Client: The target is a thioredoxin domain-containing protein from Selaginella moellendorffii, and I want to begin with the surface the binder covers. Here are the two starting sequences.
Target: MAIQAATWWGGIQKPDKVELHPITSEEEFDRVLLDCQESNKGAVIEWMALWCRKCIYLKPKLEKLGAEFYPHINFYCVDVNCVPKSLIERASVTKMPTIQLWRNGEKQGEVIGGHQAWLVLDEVRDMLKKKR
Starting binder: DERRIFRESAEEALRLWNRLMEEEDEEDEEEDRAYERALEEAAYYALRILGAEEIEPFYRWEQINRFGSLIFNGELEELLRLAQ

This is the structural model for those sequences.
């Protein structure tokens, strides 16, 4: 995981932003969920498409939001055109963007975007604070 | 004329997409709504022109996603020729 941040030994510095790591297969999706479970972290996943203006606009803002939850939540993205339909159906994604929190292999909540980015980000922040 | 509506809405969607990619501007809610309307309209008429399958309620976004992918992959001109 690439983290752009000031670092210093003796403690963990919060970065200015985190990277949304792309998940490009169902096997990788399962591996991410397992890795997060083993490290006792949440996984936030933005389900997106490259044609989706809201998704593209939201991405850098989610990266900045992710810094607020570093290192307790890892952030990812899935391009719905790069994974099997069965994964999209498994995650119950029907609109773009959809931002989901996964923990212990289970979807804990989601925010369905399509409204103003600042509102979407507030809803995501609230979800992450409430659902650890 | 369904072909004319398809062409006009597809061209509008592409124009608005290109504006986003060129400017990297602040979010513009009016443009986003216009883009979504144009894309949805283009997808609807593309399906009608091509004699396409019915849109299932649970997978409506699949049809829009397919058309949007054609825009992004640069295949829109070929789709428009087939819609002639």
């Amino acid at each position: 995981m690439a983290i752009q941040a000031a670092t210093w030994w003796g403690g963990i510095q919060k970065p200015d932003k985190v990277e949304l790591h792309p998940i490009t297969s169902e096997e990788e999706f399962d591996r991410v969920l397992l890795d997060c479970q083993e490290s006792n972290k949440g996984a936030v996943i933005e389900w997106m498409a490259l044609w989706c203006r809201k998704c593209i606009y939201l991405k850098p803002k989610l990266e900045k939001l992710g810094a607020e939850f570093y290192p307790h939540i890892n952030f990812y993205c899935v391009d719905v055109n790069c994974v099997p339909k069965s994964l999209i159906e498994r995650a119950s994604v029907t609109k773009m963007p959809t931002i989901q929190l996964w923990r212990n292999g289970e979807k804990q909540g989601e925010v369905i975007g399509g409204h103003q980015a600042w509102l979407v980000l507030d809803e995501v922040r609230d979800m992450l604070k409430k659902k650890r | 004329d369904e072909r004319r509506i398809f062409r006009e809405s597809a061209e509008e969607a592409l124009r608005l997409w290109n504006r986003l990619m060129e400017e990297e501007d602040e979010e513009d809610e009016e443009e986003d709504r216009a883009y979504e309307r144009a894309l949805e309209e283009a997808a609807y008429y593309a399906l009608r022109i091509l004699g396409a399958e019915e849109i299932e309620p649970f997978y409506r976004w699949e049809q829009i996603n397919r058309f949007g992918s054609l825009i992004f992959n640069g295949e829109l001109e070929e789709l428009l020729r087939l819609a002639q």
What does that surface look like?

Consultant: It is a patch of loops and short helical stretches around the target's Trp51, which belongs to the Trp-Cys-X-X-Cys motif typical of thioredoxin active sites. Beside it lie the positively charged Arg53 and Lys54, then Ile56 and Tyr57. On one side is a mostly hydrophobic area formed by Val80, Ile88, Val93, Thr94 and Met96, with Lys85 and Glu89 at its edge. On the other is the loop from Gly114 to Gln116, leading to Ala117.

The binder lays three helices over this. Helix 1 brings Trp17 and Leu20 to Trp51 and Arg53. Helix 2 and the loop before it supply acids, including Glu27 and Asp32, to the positive charges. Helix 3 places Trp61 and Asn65 against Trp51 and its neighbours. The structures and the rankings all come from a prediction model; no effect on binding described here has been measured at the bench.

Client: Take the first variant: leucine 20 to phenylalanine on helix 1, glutamate 27 to glutamine in the loop, and aspartate 32 to glutamate on helix 2.

Consultant: With those three substitutions the variant ranks level with the reference, which stays. Phe20 keeps Leu20's packing on Arg53 and adds Tyr57. Gln27 gives up Glu27's salt bridge with Lys54 and its contacts at Tyr57, Gln116 and Ala117, while the neighbouring Glu26 picks up Tyr57 and the backbone of Ala117. Glu32 holds the salt bridge to Arg53 but not the one to Lys54. Gains and losses may simply offset each other.

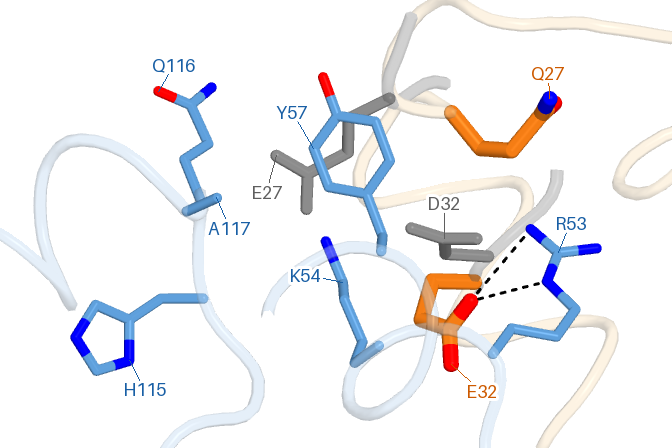
Glutamate 27 to glutamine and aspartate 32 to glutamate, with the old side chains gray, the new ones orange and the target's Arg53, Lys54, Tyr57 and Gln116 blue. Here and below, any dashes link polar atoms that lie close in one sampled model; a bond that most other predictions lack is treated as absent in the text.

Client: Next, glutamate 36 to aspartate on helix 2, with phenylalanine 58 to arginine on helix 3.

Consultant: This pair ranks better and becomes the reference. Neither position explains much directly: residue 36 stays at the fringe of Lys54, and Arg58 has no lasting contact where Phe58 has only a faint one with Thr94. Elsewhere, Trp17 now reaches Ile56 and Glu29 hydrogen-bonds to Gln116. One inference is that a charged side chain suits an exposed position better than a greasy ring with little to pack against.

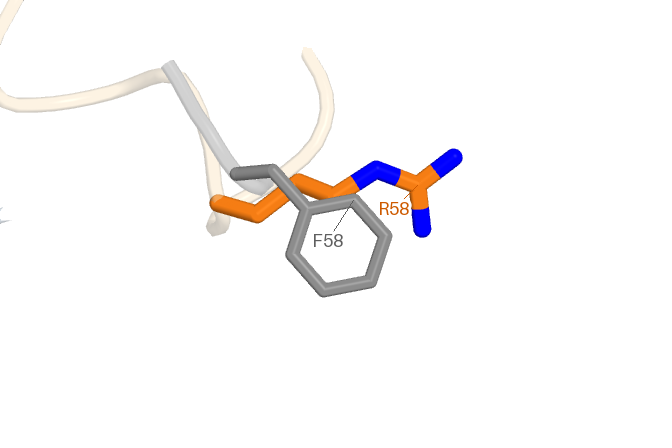
Phenylalanine 58 to arginine, with no target residue close enough to be drawn.

Client: What about tryptophan 17 to tyrosine, isoleucine 64 to glutamine and asparagine 65 to serine?

Consultant: Those three together leave the ranking essentially unchanged, so the reference stands. Tyr17 loses the packing on Trp51 and Ile56 but keeps Arg53, and its side chain hydrogen-bonds to the backbone of Leu50. Gln64 has only a weak hold on Trp51, where Ile64 packs. Ser65 retains the hydrogen bonds to Trp51 and Asn81, plausibly because it is still a small polar residue. Met21 also moves into contact with Arg53, Ile56 and Tyr57.

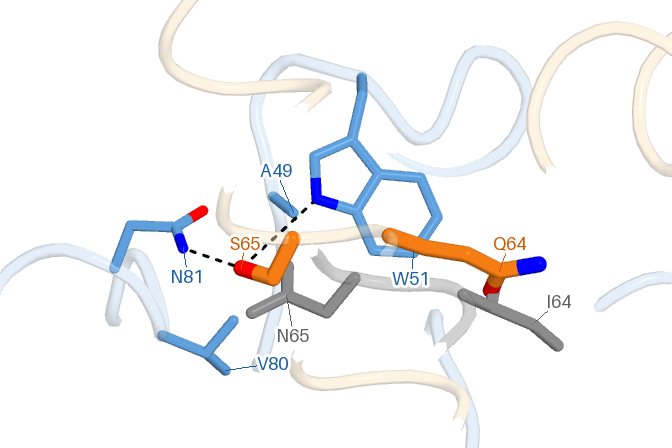
Asparagine 65 to serine and isoleucine 64 to glutamine, near the target's Trp51, Val80 and Asn81.

Client: Then two changes in the loop before helix 2: aspartate 25 to serine and glutamate 27 to valine.

Consultant: With both in place the modelled interface deteriorates severely, and the reference is kept. The model cannot settle on a placement for this variant, so there are no new contacts to interpret. In the reference, Asp25 touches nothing on the target, whereas Glu27 packs on Tyr57 and Gln116 and its side chain hydrogen-bonds to the backbone of Ala117. Valine has no polar group to replace that bond, which may contribute, but the two substitutions are not separated.

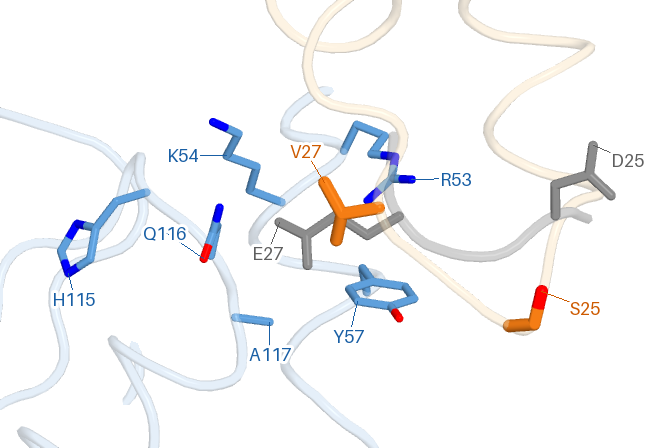
Glutamate 27 to valine and aspartate 25 to serine, beside the target's Tyr57, Gln116 and Ala117.

Client: Now glutamate 11 to arginine and tryptophan 17 to phenylalanine, both on helix 1, plus glutamate 26 to valine in the loop.

Consultant: That combination is neither a better nor a poorer predicted binder, and the reference remains. Arg11, like Glu11, is away from the target. Phe17 keeps the packing on Trp51 but gives up Arg53 and Ile56. Val26 gains a backbone hydrogen bond to Tyr57, which its side chain does not make. The aromatic contact with Trp51 may be the part of residue 17 that counts most.

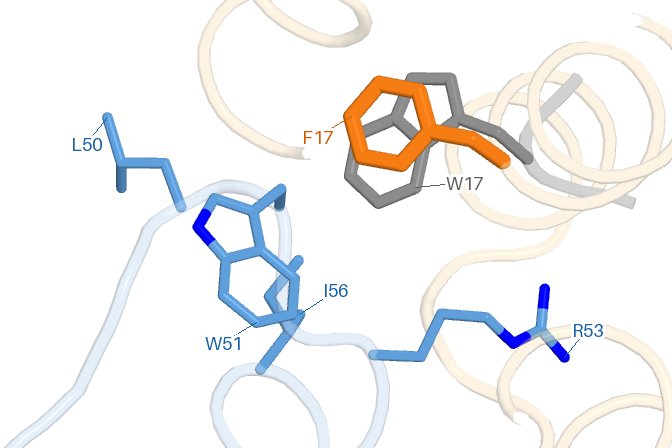
Tryptophan 17 to phenylalanine, facing the target's Trp51, Arg53 and Ile56.

Client: A single substitution next: tryptophan 61 to phenylalanine on helix 3.

Consultant: On its own, this one ranks better, and it is carried forward. Trp61 packs on Val80, Ile88, Thr94 and Met96; Phe61 covers all four and adds Lys95. Around it, Pro57 reaches Thr94 and Phe72 reaches Trp51, although helix 1 loses some contacts, among them Trp17 with Ile56. The likely reading is that the smaller ring still fills this hydrophobic area while letting its neighbours sit closer.

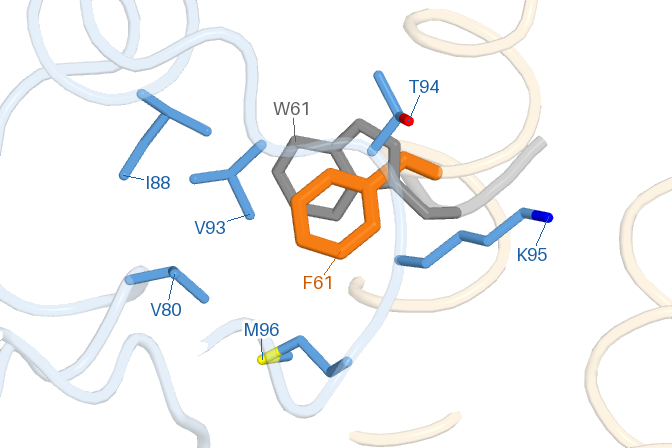
Tryptophan 61 to phenylalanine, against the target's Val80, Ile88, Thr94, Lys95 and Met96.

Client: And the same position again, phenylalanine 61 to tyrosine, with glutamate 26 to methionine and serine 69 to threonine?

Consultant: Here the variant ranks far worse, and Phe61 stays in the reference. Tyr61 packs on Trp51, Thr94 and Met96 but loses Val80, Ile88 and Lys95. Met26 gains a backbone hydrogen bond to Tyr57, and Thr69 keeps Ser69's bond to Asn81. Tyrosine's added hydroxyl may sit poorly among hydrophobic side chains, though with three substitutions at once that remains a suspicion.

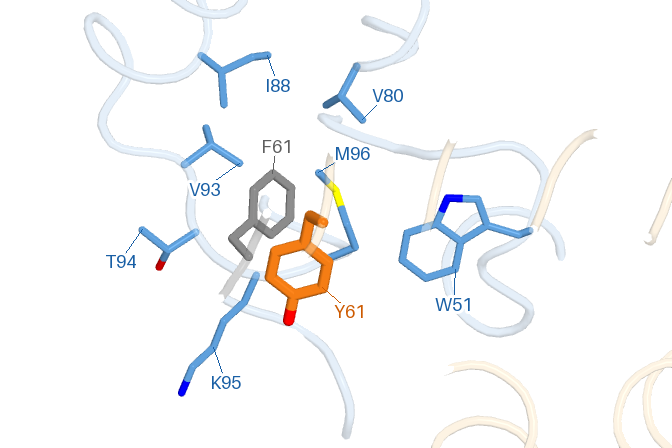
Phenylalanine 61 to tyrosine, near the target's Trp51, Val80, Ile88, Thr94 and Met96.

Client: Serine 69 to threonine comes up again, now with glutamate 24 to proline and phenylalanine 72 to tyrosine.

Consultant: This trio is a better predicted binder and takes over as the reference. Pro24, in the loop, makes a backbone hydrogen bond to Arg53 where Glu24 touches nothing, and Glu26 makes another. Asp32 now hydrogen-bonds to Tyr57, and Glu27's side chain to the backbone of Ala117. On helix 3 the contacts thin out: Thr69 has only a light touch on Trp51 and Asn81, and Tyr72 keeps Leu50 but not Trp51. The gains sit mainly around the loop, yet no single substitution can be credited.

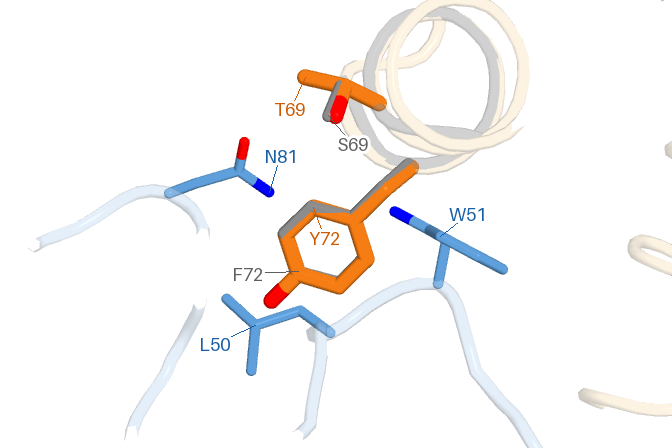
Phenylalanine 72 to tyrosine and serine 69 to threonine, by the target's Leu50, Trp51 and Asn81.

Client: What follows from aspartate 36 to glutamate, glutamate 56 to aspartate and threonine 69 to glutamate?

Consultant: The variant ranks worse, so the reference holds. The contacts do not say why. Glu36 packs on Lys54, which Asp36 hardly meets, and Glu69 both packs on Trp51 and Asn81 and hydrogen-bonds to Asn81. Residue 56 is clear of the target either way. More contact does not guarantee a better prediction, and the blame cannot be divided among the three.

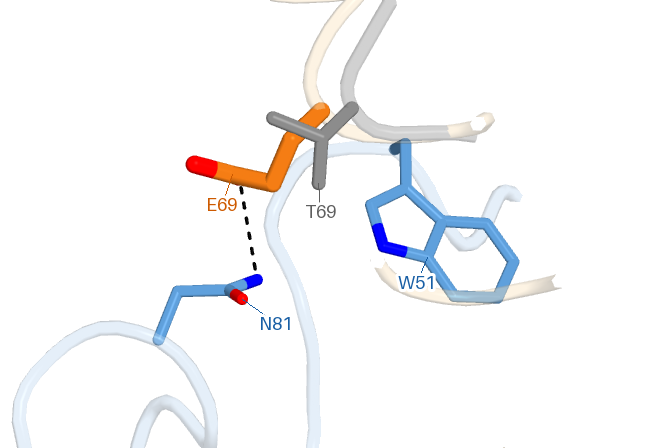
Threonine 69 to glutamate, beside the target's Trp51 and Asn81.

Client: Now leucine 20 to asparagine, glutamate 27 to lysine and leucine 39 to isoleucine.

Consultant: As a predicted binder, this variant is on a par with the reference, which is retained. Asn20 still packs on Arg53, and Ile39 still packs on Trp51. Lys27 loses every contact Glu27 has, but Glu29's side chain takes up a hydrogen bond to the backbone of Ala117. The backbone bonds from Pro24 and Glu26 to Arg53 disappear as well. The interface seems able to rearrange around these losses.

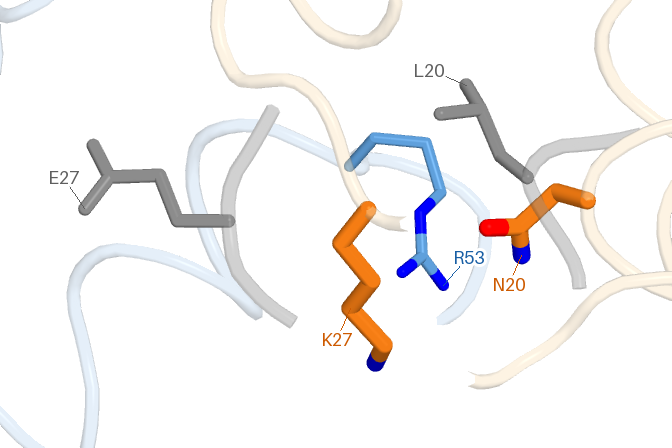
Glutamate 27 to lysine and leucine 20 to asparagine, with the target's Arg53.

Client: Glutamate 27 to alanine, then, together with threonine 69 to aspartate?

Consultant: That pair is a much poorer predicted binder, and the reference is unchanged. The whole binder shifts on the target. Ala27 touches nothing, while Asp69 forms a salt bridge with Lys54 and a backbone hydrogen bond to His115. In exchange, Asp32 loses its salt bridge with Arg53, and Tyr35 its packing there. Alanine cannot supply Glu27's charge or hydrogen bond, a possible factor, but Asp69 may be equally responsible.

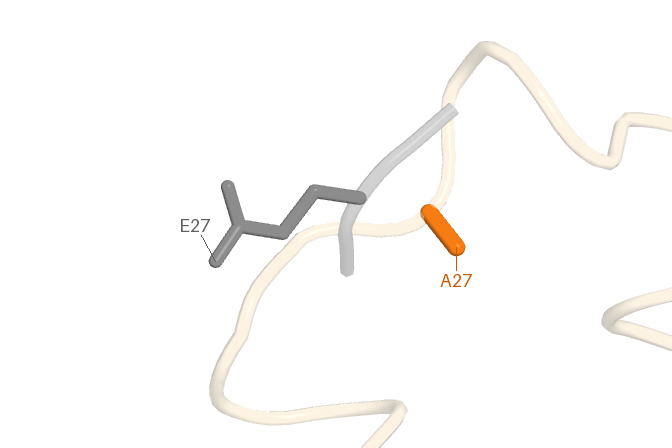
Glutamate 27 to alanine, with no target residue close enough to be drawn.

Client: Aspartate 36 to glutamate returns, this time with tyrosine 72 to alanine.

Consultant: The ranking barely moves, and the reference stays in place. Glu36 packs on Lys54 and forms a salt bridge with it, as opposite charges allow. Ala72, though much smaller than tyrosine, packs on Leu50 and Trp51. Against that, Asp32 loses its hydrogen bond to Tyr57 and Phe61 its packing on Val80. Position 72 does not appear to need a large ring.

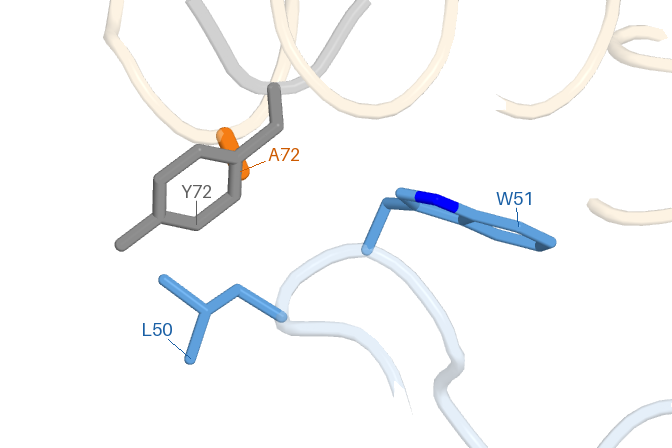
Tyrosine 72 to alanine, over the target's Leu50 and Trp51.

Client: Three on helix 3: asparagine 65 to methionine, glycine 68 to alanine and threonine 69 to aspartate.

Consultant: Together they make the modelled interface deteriorate sharply, and none is kept. Met65 packs on Trp51, Val80 and Met96 and keeps a backbone hydrogen bond to Trp51, but loses the side-chain bonds to Trp51 and Asn81. Ala68 and Asp69 both pack on Trp51. Replacing a polar side chain that pairs with Asn81 by a greasy one is a plausible cost; how much belongs to the other two is unknown.

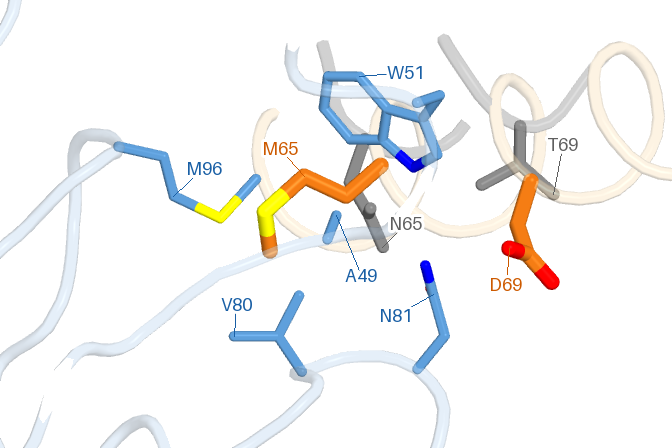
Asparagine 65 to methionine and threonine 69 to aspartate, near the target's Trp51, Val80, Asn81 and Met96.

Client: How about leucine 14 to asparagine, isoleucine 64 to threonine and asparagine 73 to glutamine?

Consultant: This set ranks better and becomes the reference. The contacts offer little explanation: positions 14 and 73 are off the target before and after, and Thr64 packs on Trp51 just as Ile64 does. The one gain is Phe61's packing on Ile88. Any benefit may lie in the binder itself, which these contacts cannot show.

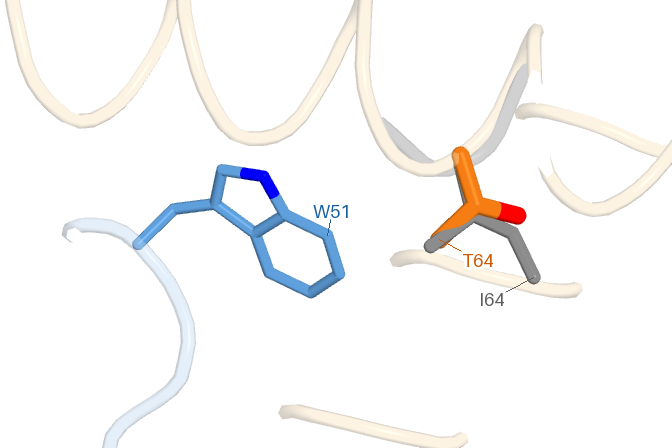
Isoleucine 64 to threonine, against the target's Trp51.

Client: Tryptophan 17 to phenylalanine, now with nothing else changed?

Consultant: Alone, it leaves the prediction about where it is, and Trp17 remains in the reference. Phe17 packs on Trp51 but no longer on Arg53, and Phe61 loses Ile88. An aromatic ring against Trp51 seems sufficient here, with the larger one giving no clear advantage.

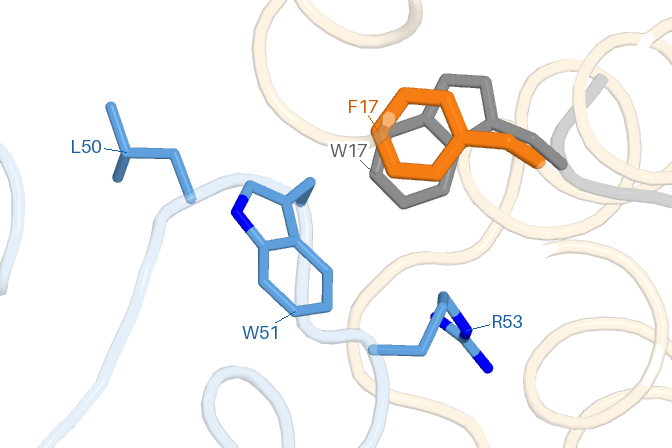
Tryptophan 17 to phenylalanine as a single substitution, by the target's Trp51 and Arg53.

Client: Then glutamine 63 to methionine, tyrosine 72 to glutamine and glutamate 75 to arginine.

Consultant: The modelled interface improves, and this variant is the new reference. Gln72 packs on Leu50 and Trp51, as Tyr72 does, while residues 63 and 75 meet no part of the target in either form. Glu62 even loses its salt bridge with Lys85. The contacts therefore leave the improvement unexplained, and the three substitutions share it.

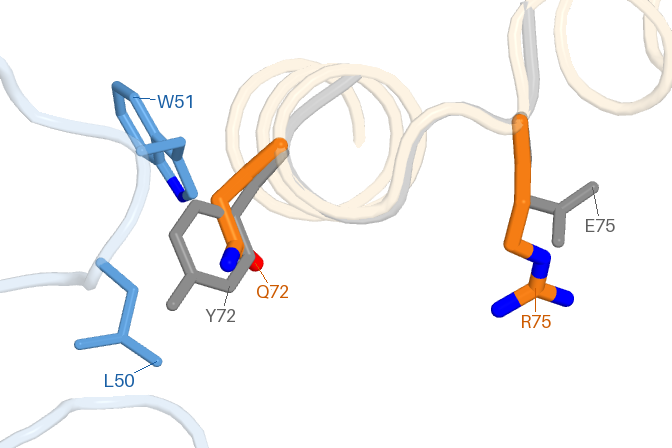
Tyrosine 72 to glutamine and glutamate 75 to arginine, near the target's Leu50 and Trp51.

Client: Position 61 once more, phenylalanine to methionine, by itself.

Consultant: It ranks worse, and Phe61 is retained. Met61 holds Thr94 and gains Val93, but gives up Val80, Lys95 and Met96. Pro57 also loses Thr94, and Arg58 its salt bridge with Glu89. Methionine is hydrophobic too, so the aromatic ring itself probably matters for covering this area.

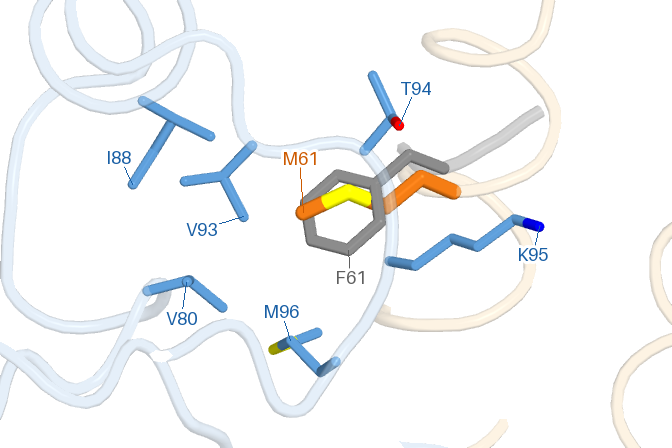
Phenylalanine 61 to methionine, against the target's Val80, Val93, Thr94, Lys95 and Met96.

Client: And tryptophan 17 to phenylalanine with isoleucine 55 to histidine and glutamate 56 to aspartate?

Consultant: No real change in rank, so the reference stands. Phe17 again keeps Trp51 and drops Arg53. His55 and Asp56 are as remote from the target as the residues they replace. Small gains, Met21 on Arg53 and Phe61 on Val93, do not shift the result.

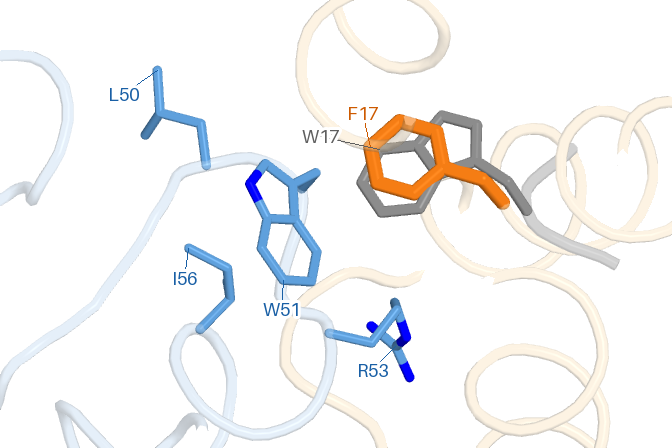
Tryptophan 17 to phenylalanine, beside the target's Trp51 and Arg53.

Client: Which design comes out on top, then?

Consultant: The one carrying methionine 63, glutamine 72 and arginine 75, along with everything kept before them. It ranks far better than the starting design, with a confidently predicted interface.
Final binder: DERRIFRESAEEANRLWNRLMEEPDEEDEEEDRAYDRALEEAAYYALRILGAEEIEPRYRFEMTNRFGTLIQQGRLEELLRLAQ

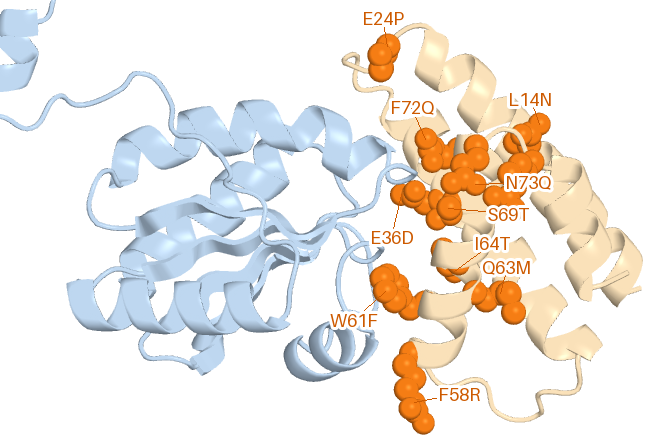
The whole final complex, target pale blue and binder pale orange, with the side chains that differ from the start as orange spheres.

Client: What does this target want from a binder?

Consultant: The predictions favor an aromatic side chain at the centre and acids around it. Phenylalanine at 61 is the best-supported choice, since the single substitutions favor it over both tryptophan and methionine; tyrosine fares badly there, but only in company. Position 17 wants a ring against the target's Trp51, and tryptophan and phenylalanine serve about equally.

At 65, a small polar residue that can bond to Trp51 and Asn81 looks suitable: asparagine is kept and serine is tolerated, while methionine appears only in a failing combination. Near Arg53 and Lys54, acids at 32 and 36 make sense by charge, with aspartate or glutamate possible at either.

Glutamate 27 is worth keeping, with some doubt: valine and alanine occur in variants that fall far, yet glutamine and lysine occur in level ones. At 69, threonine is the safer choice, because aspartate and glutamate appear only in variants that rank lower, always alongside other changes. Position 72 is forgiving, accepting phenylalanine, tyrosine, alanine or glutamine over Leu50 and Trp51.

The main things to avoid are trading the ring at 61 for a flexible chain and judging a substitution by its number of contacts alone. Several improvements here come from combinations whose contacts do not explain them, so those deserve separate testing before anyone treats them as rules.